Mutating a nanobody against a DUF4160 protein

The target is a DUF4160 domain-containing protein from Methylobacterium, or possibly one domain of it: MCPGGDPRVPTIQRFDGFKACLYADDETSPHVQVLSAEWEAKIRLDDLTVMVGEIDRRALEVFRRWASEPGTARMLRERWSALNERG

The starting nanobody, numbered sequentially along its chain, is: QVQLQESGGGLVQPGGSLRLSCAASGDVSNIRLMGWYRQSPGKQRELVATILSSGITYHVYSVKGRFTISRENAKNAWYLQMNSLKPEDTGVYYCHALTLRGEESWGQGTQVTVSS

Backbone model:
Amino acid sequence: MCPGGDPRVPTIQRFDGFKACLYADDETSPHVQVLSAEWEAKIRLDDLTVMVGEIDRRALEVFRRWASEPGTARMLRERWSALNERG
Amino acid sequence: QVQLQESGGGLVQPGGSLRLSCAASGDVSNIRLMGWYRQSPGKQRELVATILSSGITYHVYSVKGRFTISRENAKNAWYLQMNSLKPEDTGVYYCHALTLRGEESWGQGTQVTVSS
Repeated sequence: MCPGGDPRVPTIQRFDGFKACLYADDETSPHVQVLSAEWEAKIRLDDLTVMVGEIDRRALEVFRRWASEPGTARMLRERWSALNERG
Repeated sequence: QVQLQESGGGLVQPGGSLRLSCAASGDVSNIRLMGWYRQSPGKQRELVATILSSGITYHVYSVKGRFTISRENAKNAWYLQMNSLKPEDTGVYYCHALTLRGEESWGQGTQVTVSS
């Protein structure tokens, strides 16, 4: 399940063996959460580094390729801004 | 407040097509991004496609090449053209809007069933 175990937090992309979610949680750096049955991590949007948690090395490579596509990158940034930035 | 109403769902055979429509009303001037989500029983609601106010689109991998999100330039409406439908596309499809202030609005959903 996406973060907090809340079924109402939507998945924004499924991959083989894991999924990505984006939600408002605090005032830290813009990030995306990635989860599998065995691990989870928060990935910083600015440089795609792991902020917190663990992620399988292959999954991180797959995630980084996806997140770096210009349309994807723009979508993630706009979604983060709308959910987390004031005004 | 933004209100959203979906239409265009139904029963279709594998390989068929449907076009979903979403009409927005209320305080629509601040919508930053719009989208379609879907939910199958027992699963989390998942993103299908989004379109930014700038016109930039995103489609999840499972629908890329088959589904196309678009926006009516004159109005507060957007669409999801669904081609080459598969049984795994079955679910309730929700229209979604996210405003500049971070407010989310959801429609009531429209059922899409892909079955022979």

Every statement about binding comes from a computed assessment of a modelled structure, so neither structures nor outcomes are measured.

Trial 1. In the starting binder, the first baseline, L52 in CDR2 rests against target R74 and E78, while T99 in CDR3 grazes target A82. What do L52Q and T99Y do?

Prediction: The variant ranks far worse, with no reliable binding pose. Polar glutamine may be a poor substitute for leucine against the carbon stems of these charged residues, but the two mutations cannot be separated.

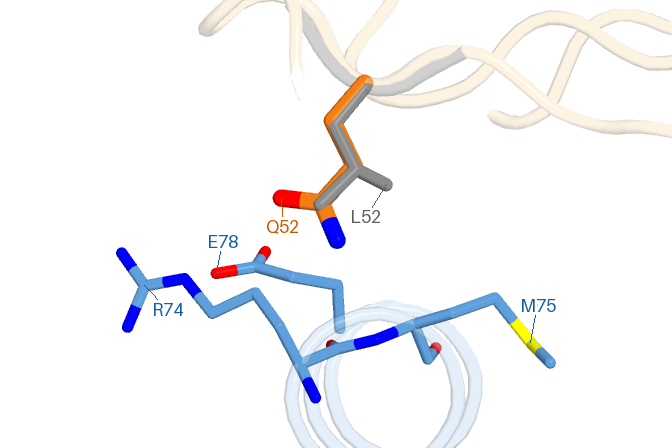
L52Q is overlaid on the baseline pose near target R74, M75 and E78, with the old side chain gray, the new one orange and target residues blue. Here and below, any dashes link polar atoms that lie close in one sampled model; a bond that most other predictions lack is treated as absent in the text.

Trial 2. Binder G102 in CDR3 only brushes target A82. What if G102A accompanies L52F, which replaces the leucine lying on target R74 and E78?

Prediction: Predicted affinity is far lower, and the binder's placement is uncertain. Phenylalanine is still hydrophobic, so its bulk may be the difficulty, though alanine could contribute.

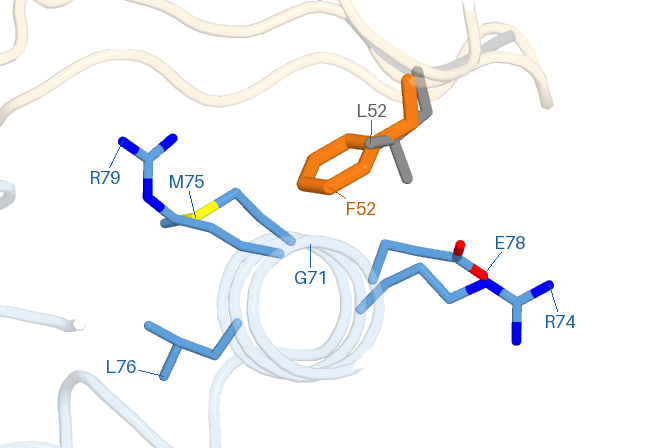
L52F is overlaid on the baseline pose near target R74, M75, E78 and R79.

Trial 3. Binder L33 in CDR1 scarcely reaches target R79, and I56 in CDR2 leans on target R74. How do L33F and I56E fare?

Prediction: The pair comes out ahead and becomes the baseline. F33 packs against target E78 and A82, and E56 forms a salt bridge with target R74. Binder S53 gains a backbone hydrogen bond to target E78, and binder L52 shifts from E78 to target M75, while binder R32 loses its contacts. Both the broader ring and the complementary charge plausibly help.

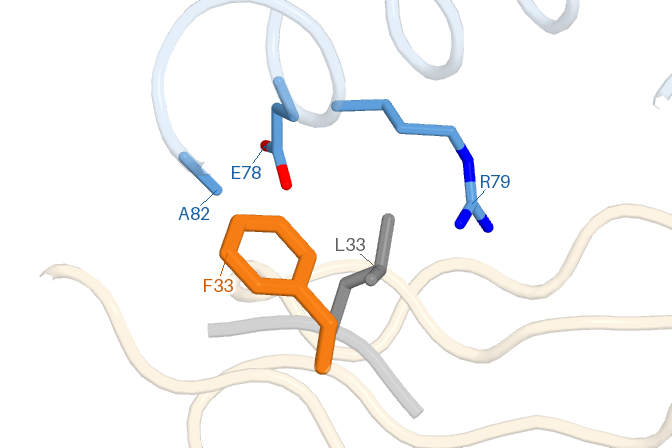
L33F is shown with target E78, R79 and A82.

Trial 4. In the binder's CDR3, H96 lightly touches target R79, and R101 skims target A82 and R86. What follows from H96W and R101E?

Prediction: The modelled interface deteriorates sharply, leaving no dependable pose. Such faint original contacts do not explain the loss, although the bulky tryptophan or the charge reversal might disturb the loop.

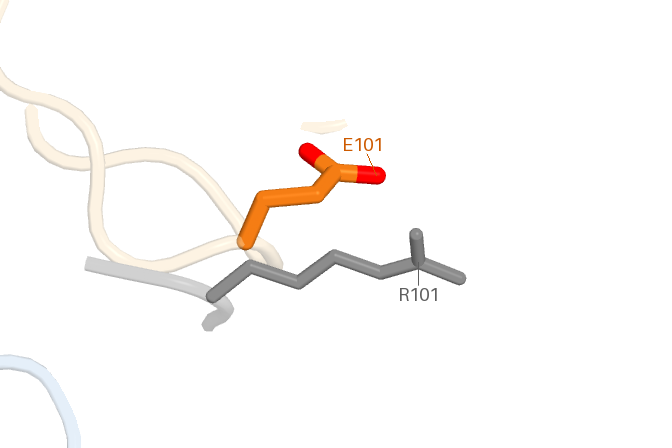
R101E is overlaid on the baseline pose, with no target residue near enough to draw.

Trial 5. Binder L100 in CDR3 grazes target A82 and E85, and G102 now shares a backbone hydrogen bond with A82. What happens when L100G and G102L swap these residues?

Prediction: This design ranks worse. G100 keeps the same faint contacts, while L102 loses the hydrogen bond and only brushes target A24 and L83. Moving the flexible glycine may change how the loop lies.

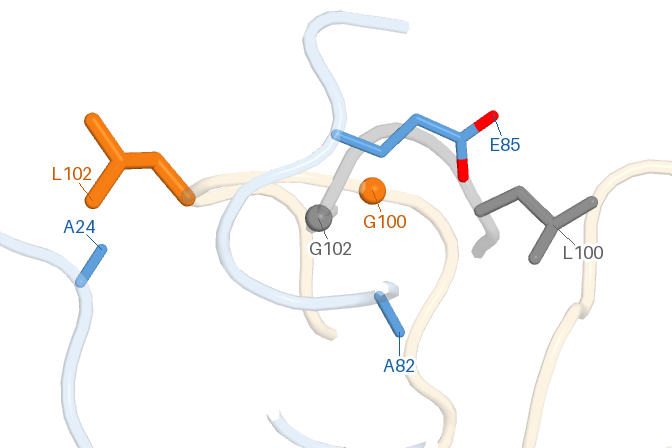
G102L and L100G appear with target A24, A82 and E85, the old binder overlaid on the new pose.

Trial 6. Binder E56 pairs with target R74, and L100 sits at the fringe of target A82 and E85. How does the design respond to two aromatics, E56Y and L100W?

Prediction: It is predicted to bind far worse. Y56 lies against target G71 without the salt bridge, W100 hardly reaches target G87, and binder S53 loses its hydrogen bonds to target E78. The rings apparently cannot make up for these polar interactions.

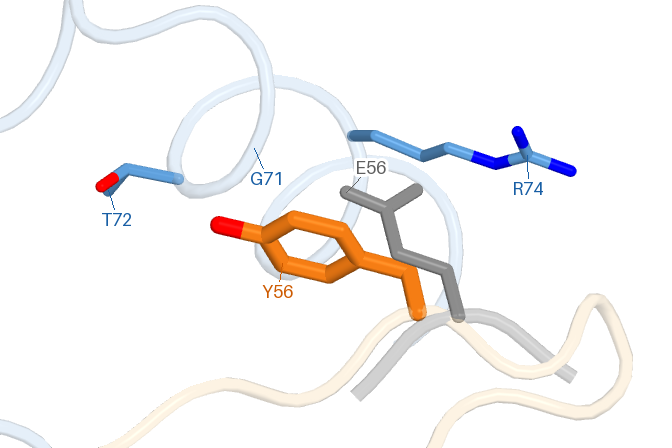
E56Y is shown with target G71, T72 and R74.

Trial 7. Binder L52 nestles against target R74 and M75, and G102 bonds to the backbone of target A82. What is the effect of L52I and G102F?

Prediction: The variant falls far behind, and its pose is unresolved. Isoleucine matches leucine in size but branches nearer the backbone, so exact shape may matter at 52, unless the new ring at 102 is responsible.

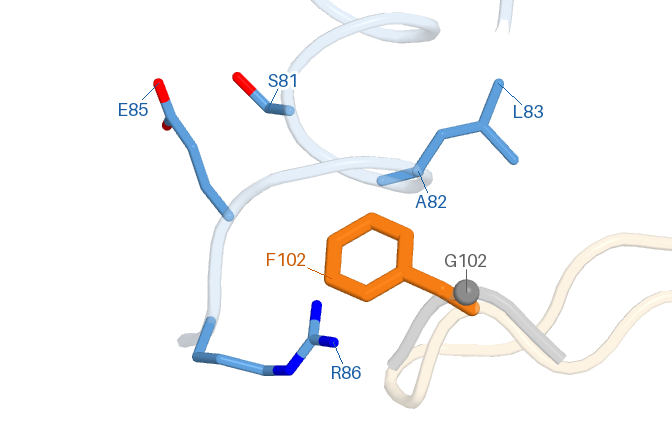
G102F is overlaid on the baseline pose near target S81, A82, L83, E85 and R86.

Trial 8. Starting from those same contacts, binder L52 on target R74 and M75 and binder G102 on target A82, what do L52K and G102Y bring?

Prediction: Predicted affinity is much lower, with no trustworthy pose. Lysine would put a positive charge beside target R74, a plausible source of repulsion. The tyrosine's own effect cannot be read from this pair.

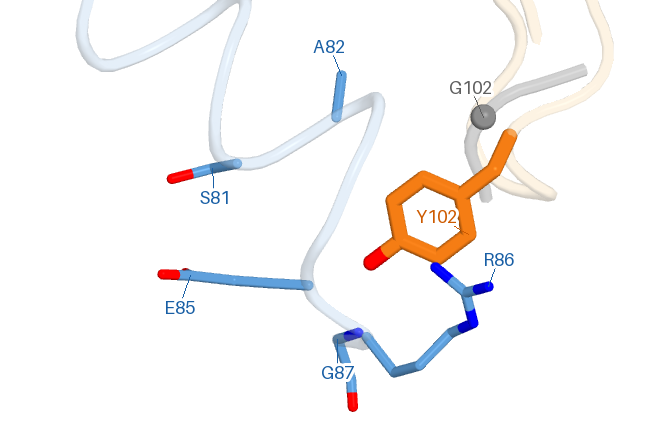
G102Y is overlaid on the baseline pose near target S81, A82, E85 and R86.

Trial 9. Binder S53 in CDR2 hydrogen bonds to target E78 through both backbone and side chain, and R101 skims target A82 and R86. Where do S53D and R101N leave the design?

Prediction: It comes out behind. D53 keeps only the backbone bond, and N101 just brushes target R86. Aspartate lacks serine's donor hydroxyl and brings a like charge toward target E78, which is the likelier cost.

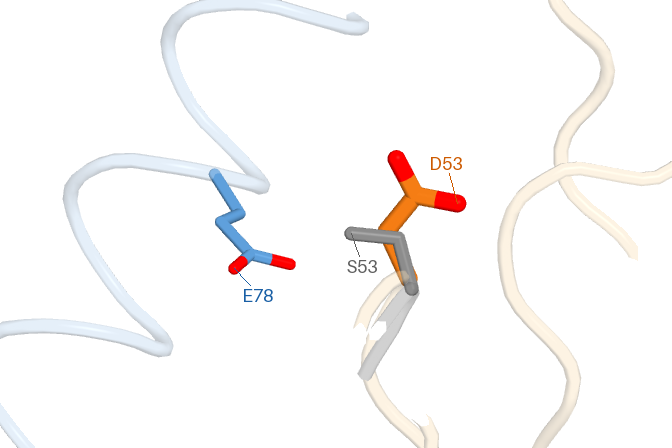
S53D is shown with target E78.

Trial 10. Binder F33 covers target E78 and A82, while L52 meets target R74 and M75. What comes of F33Y with L52F?

Prediction: The pair ranks far worse and cannot be placed with confidence. L52F also features in trial 2, which casts suspicion on a ring at 52, though the added hydroxyl at 33 is not cleared.

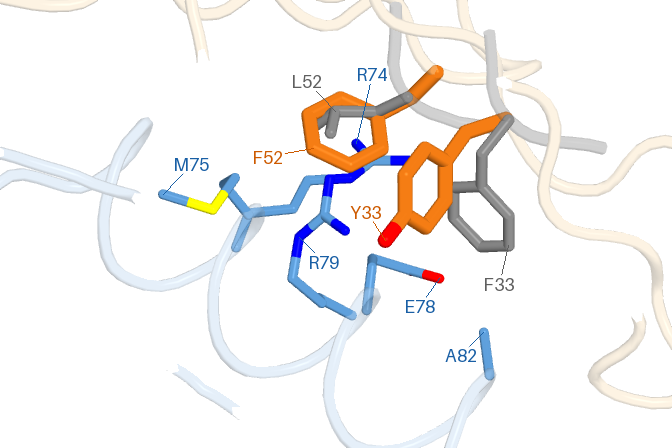
L52F and F33Y are shown with target R74, M75, E78, R79 and A82.

Trial 11. Binder E56 forms its salt bridge with target R74. Nearby in CDR2, Y58 hydrogen bonds to target W66 and rests on target G71, T72 and M75. How do E56D and Y58F compare?

Prediction: The modelled interface deteriorates. D56 retains the salt bridge, and F58 packs against target W66, T72 and M75 but makes no hydrogen bond. The missing hydroxyl is a likely cause, perhaps along with aspartate's shorter reach.

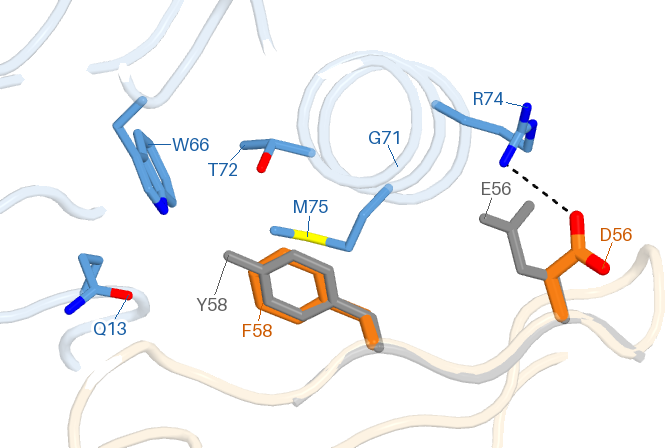
Y58F and E56D are shown with target Q13, W66, G71, T72, R74 and M75.

Trial 12. Binder S54 in CDR2 is in faint contact with target E78, and G102 has its backbone bond to target A82. What do S54D and G102L do together?

Prediction: The variant is predicted to bind much worse, with no settled pose. G102L still allows a pose in trial 5, so repulsion between D54 and target E78 may add to the damage here.

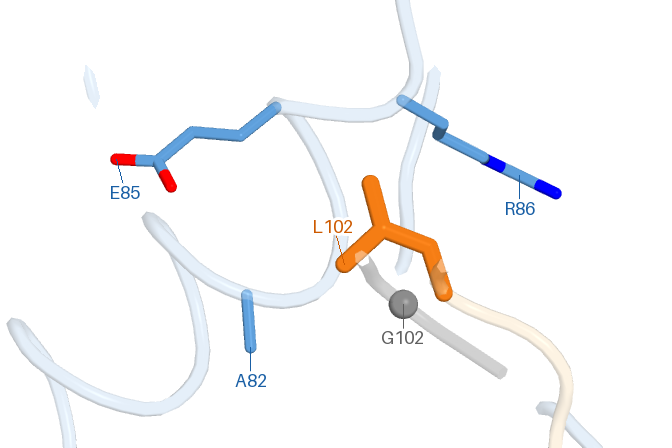
G102L is shown with target A82, E85 and R86.

Trial 13. Binder F33 lies over target E78 and A82, and Y58 engages target W66, G71, T72 and M75. What happens with F33N and Y58M?

Prediction: The design comes out far behind and has no convincing pose. Removing both rings probably sacrifices packing surface as well as the tyrosine's hydrogen bond, though each mutation's share is unknown.

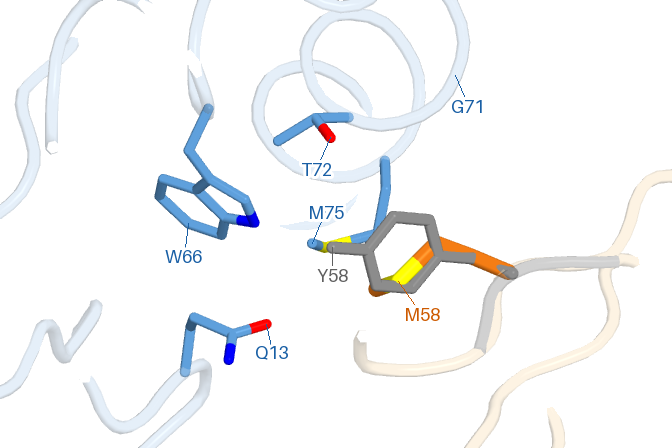
Y58M is overlaid on the baseline pose near target Q13, W66, G71, T72 and M75.

Trial 14. Binder L98 in CDR3 presses on target A82 and L83, and G102 bonds to the backbone of A82. How do L98M and G102Y fare?

Prediction: Predicted affinity is higher, and this becomes the baseline. M98 contacts target A82, and Y102 trades the backbone bond for packing against target A82 and E85. Binder F33 and T50 gain contact with target R79, and binder L47 with target M75. Flexible methionine may let the surfaces settle together, but neither mutation is isolated. That tyrosine is tolerated here points toward L52K as the problem in trial 8.

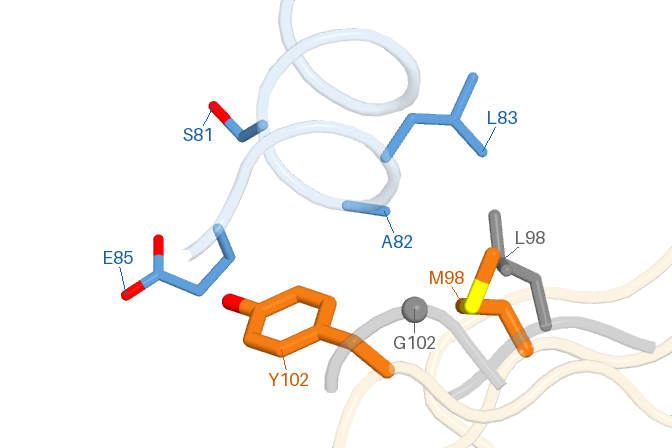
G102Y and L98M are shown with target S81, A82, L83 and E85.

Trial 15. Binder F33 now spans target E78, R79 and A82, and S53 hydrogen bonds to E78. What results from F33L and S53Y?

Prediction: The variant ranks far worse, its placement uncertain. Leucine at 33 supports a pose in the starting design, so crowding by tyrosine at 53 may compound the loss of the phenylalanine ring.

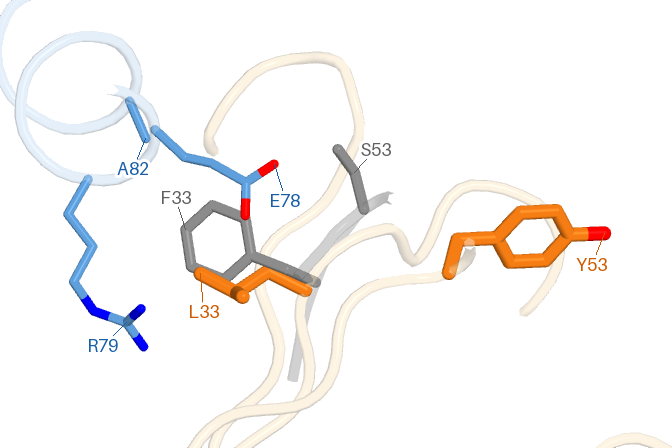
F33L and S53Y are overlaid on the baseline pose near target E78, R79 and A82.

Trial 16. Binder L100 has no consistent target contact, and Y102 lies against target A82 and E85. What is the effect of L100Y and Y102G?

Prediction: The modelled interface improves, giving a new baseline. Y100 also lacks a steady contact, and G102 merely grazes target A82 and R86. In CDR1, however, binder R32 regains its salt bridge to target E78 and its packing on A82, and adds a hydrogen bond to target S81. Binder Y61 loses contact with target F15. The benefit seems indirect, perhaps through a rearrangement of neighbouring loops.

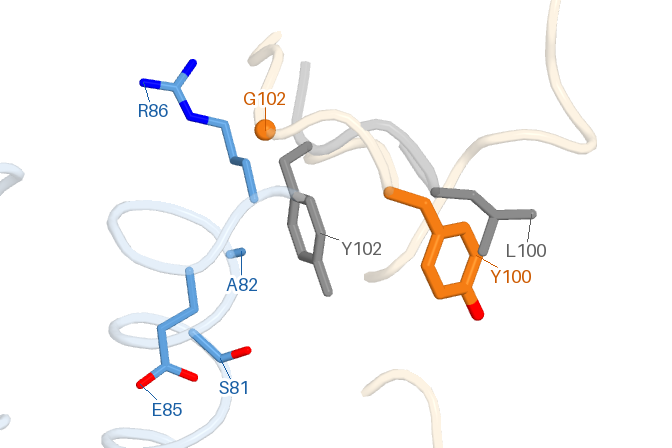
Y102G and L100Y are shown with target S81, A82, E85 and R86.

Trial 17. Binder R32 engages target E78, S81 and A82, while E56 both packs and pairs with target R74. What do R32K and E56I change?

Prediction: The design is predicted to bind far worse. K32 only brushes arginine's former partners, and I56 keeps the packing without the salt bridge. Lysine seems unable to reproduce arginine's reach and hydrogen bonding, and the lost charge at 56 probably matters too.

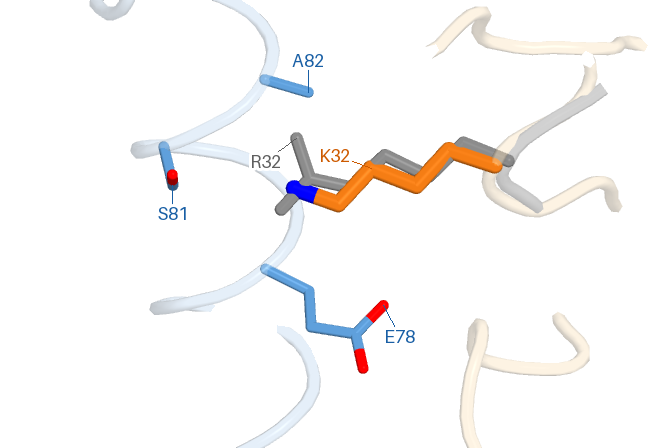
R32K is shown with target E78, S81 and A82.

Trial 18. With binder F33 on target E78, R79 and A82, and binder E56 paired with target R74, how do F33I and E56F perform?

Prediction: They come out far behind. I33 packs only against target R79, and F56 lies on target G71 and R74 with no salt bridge. Binder T50 loses its hold on target R79. New hydrogen bonds from binder S54 and G102 apparently cannot offset the reduced packing and missing charge pair.

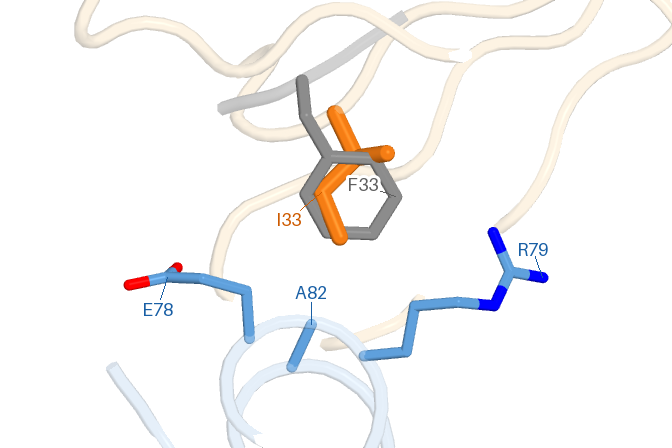
F33I is shown with target E78, R79 and A82.

The best design is that of trial 16, carrying L33F, I56E, L98M and L100Y. It ranks far better than the start, and its predicted interface is confident. Its sequence is: QVQLQESGGGLVQPGGSLRLSCAASGDVSNIRFMGWYRQSPGKQRELVATILSSGETYHVYSVKGRFTISRENAKNAWYLQMNSLKPEDTGVYYCHAMTYRGEESWGQGTQVTVSS

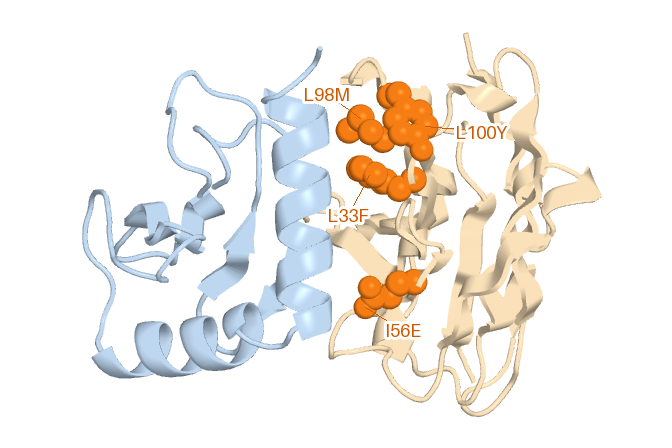
The final complex shows the target in pale blue and the binder in pale orange, with side chains that differ from the start as orange spheres.

The predictions favor a binder that covers the target's helical stretch from G71 to L83 with close packing and matched charges. On the binder, that means arginine at 32 for target E78, glutamate at 56 for target R74, and phenylalanine at 33 across target E78, R79 and A82. CDR2 does best with leucine at 52, a small hydrogen bond donor at 53, and tyrosine at 58 bonding to target W66. In CDR3, methionine at 98 suits target A82 and L83, while Y100 with G102 appears to help indirectly. Binder framework residues Y37, Q44 to L47 and Y61 also carry the interface, largely along target P10 to R14, and binder T50 bonds to target R79, though none of these is varied.

The predictions disfavor replacing binder L52, putting acids at 53 or 54 near target E78, trading either salt bridge away, or shrinking the ring at 33. Because every mutation comes paired with another, each single-position preference remains an inference.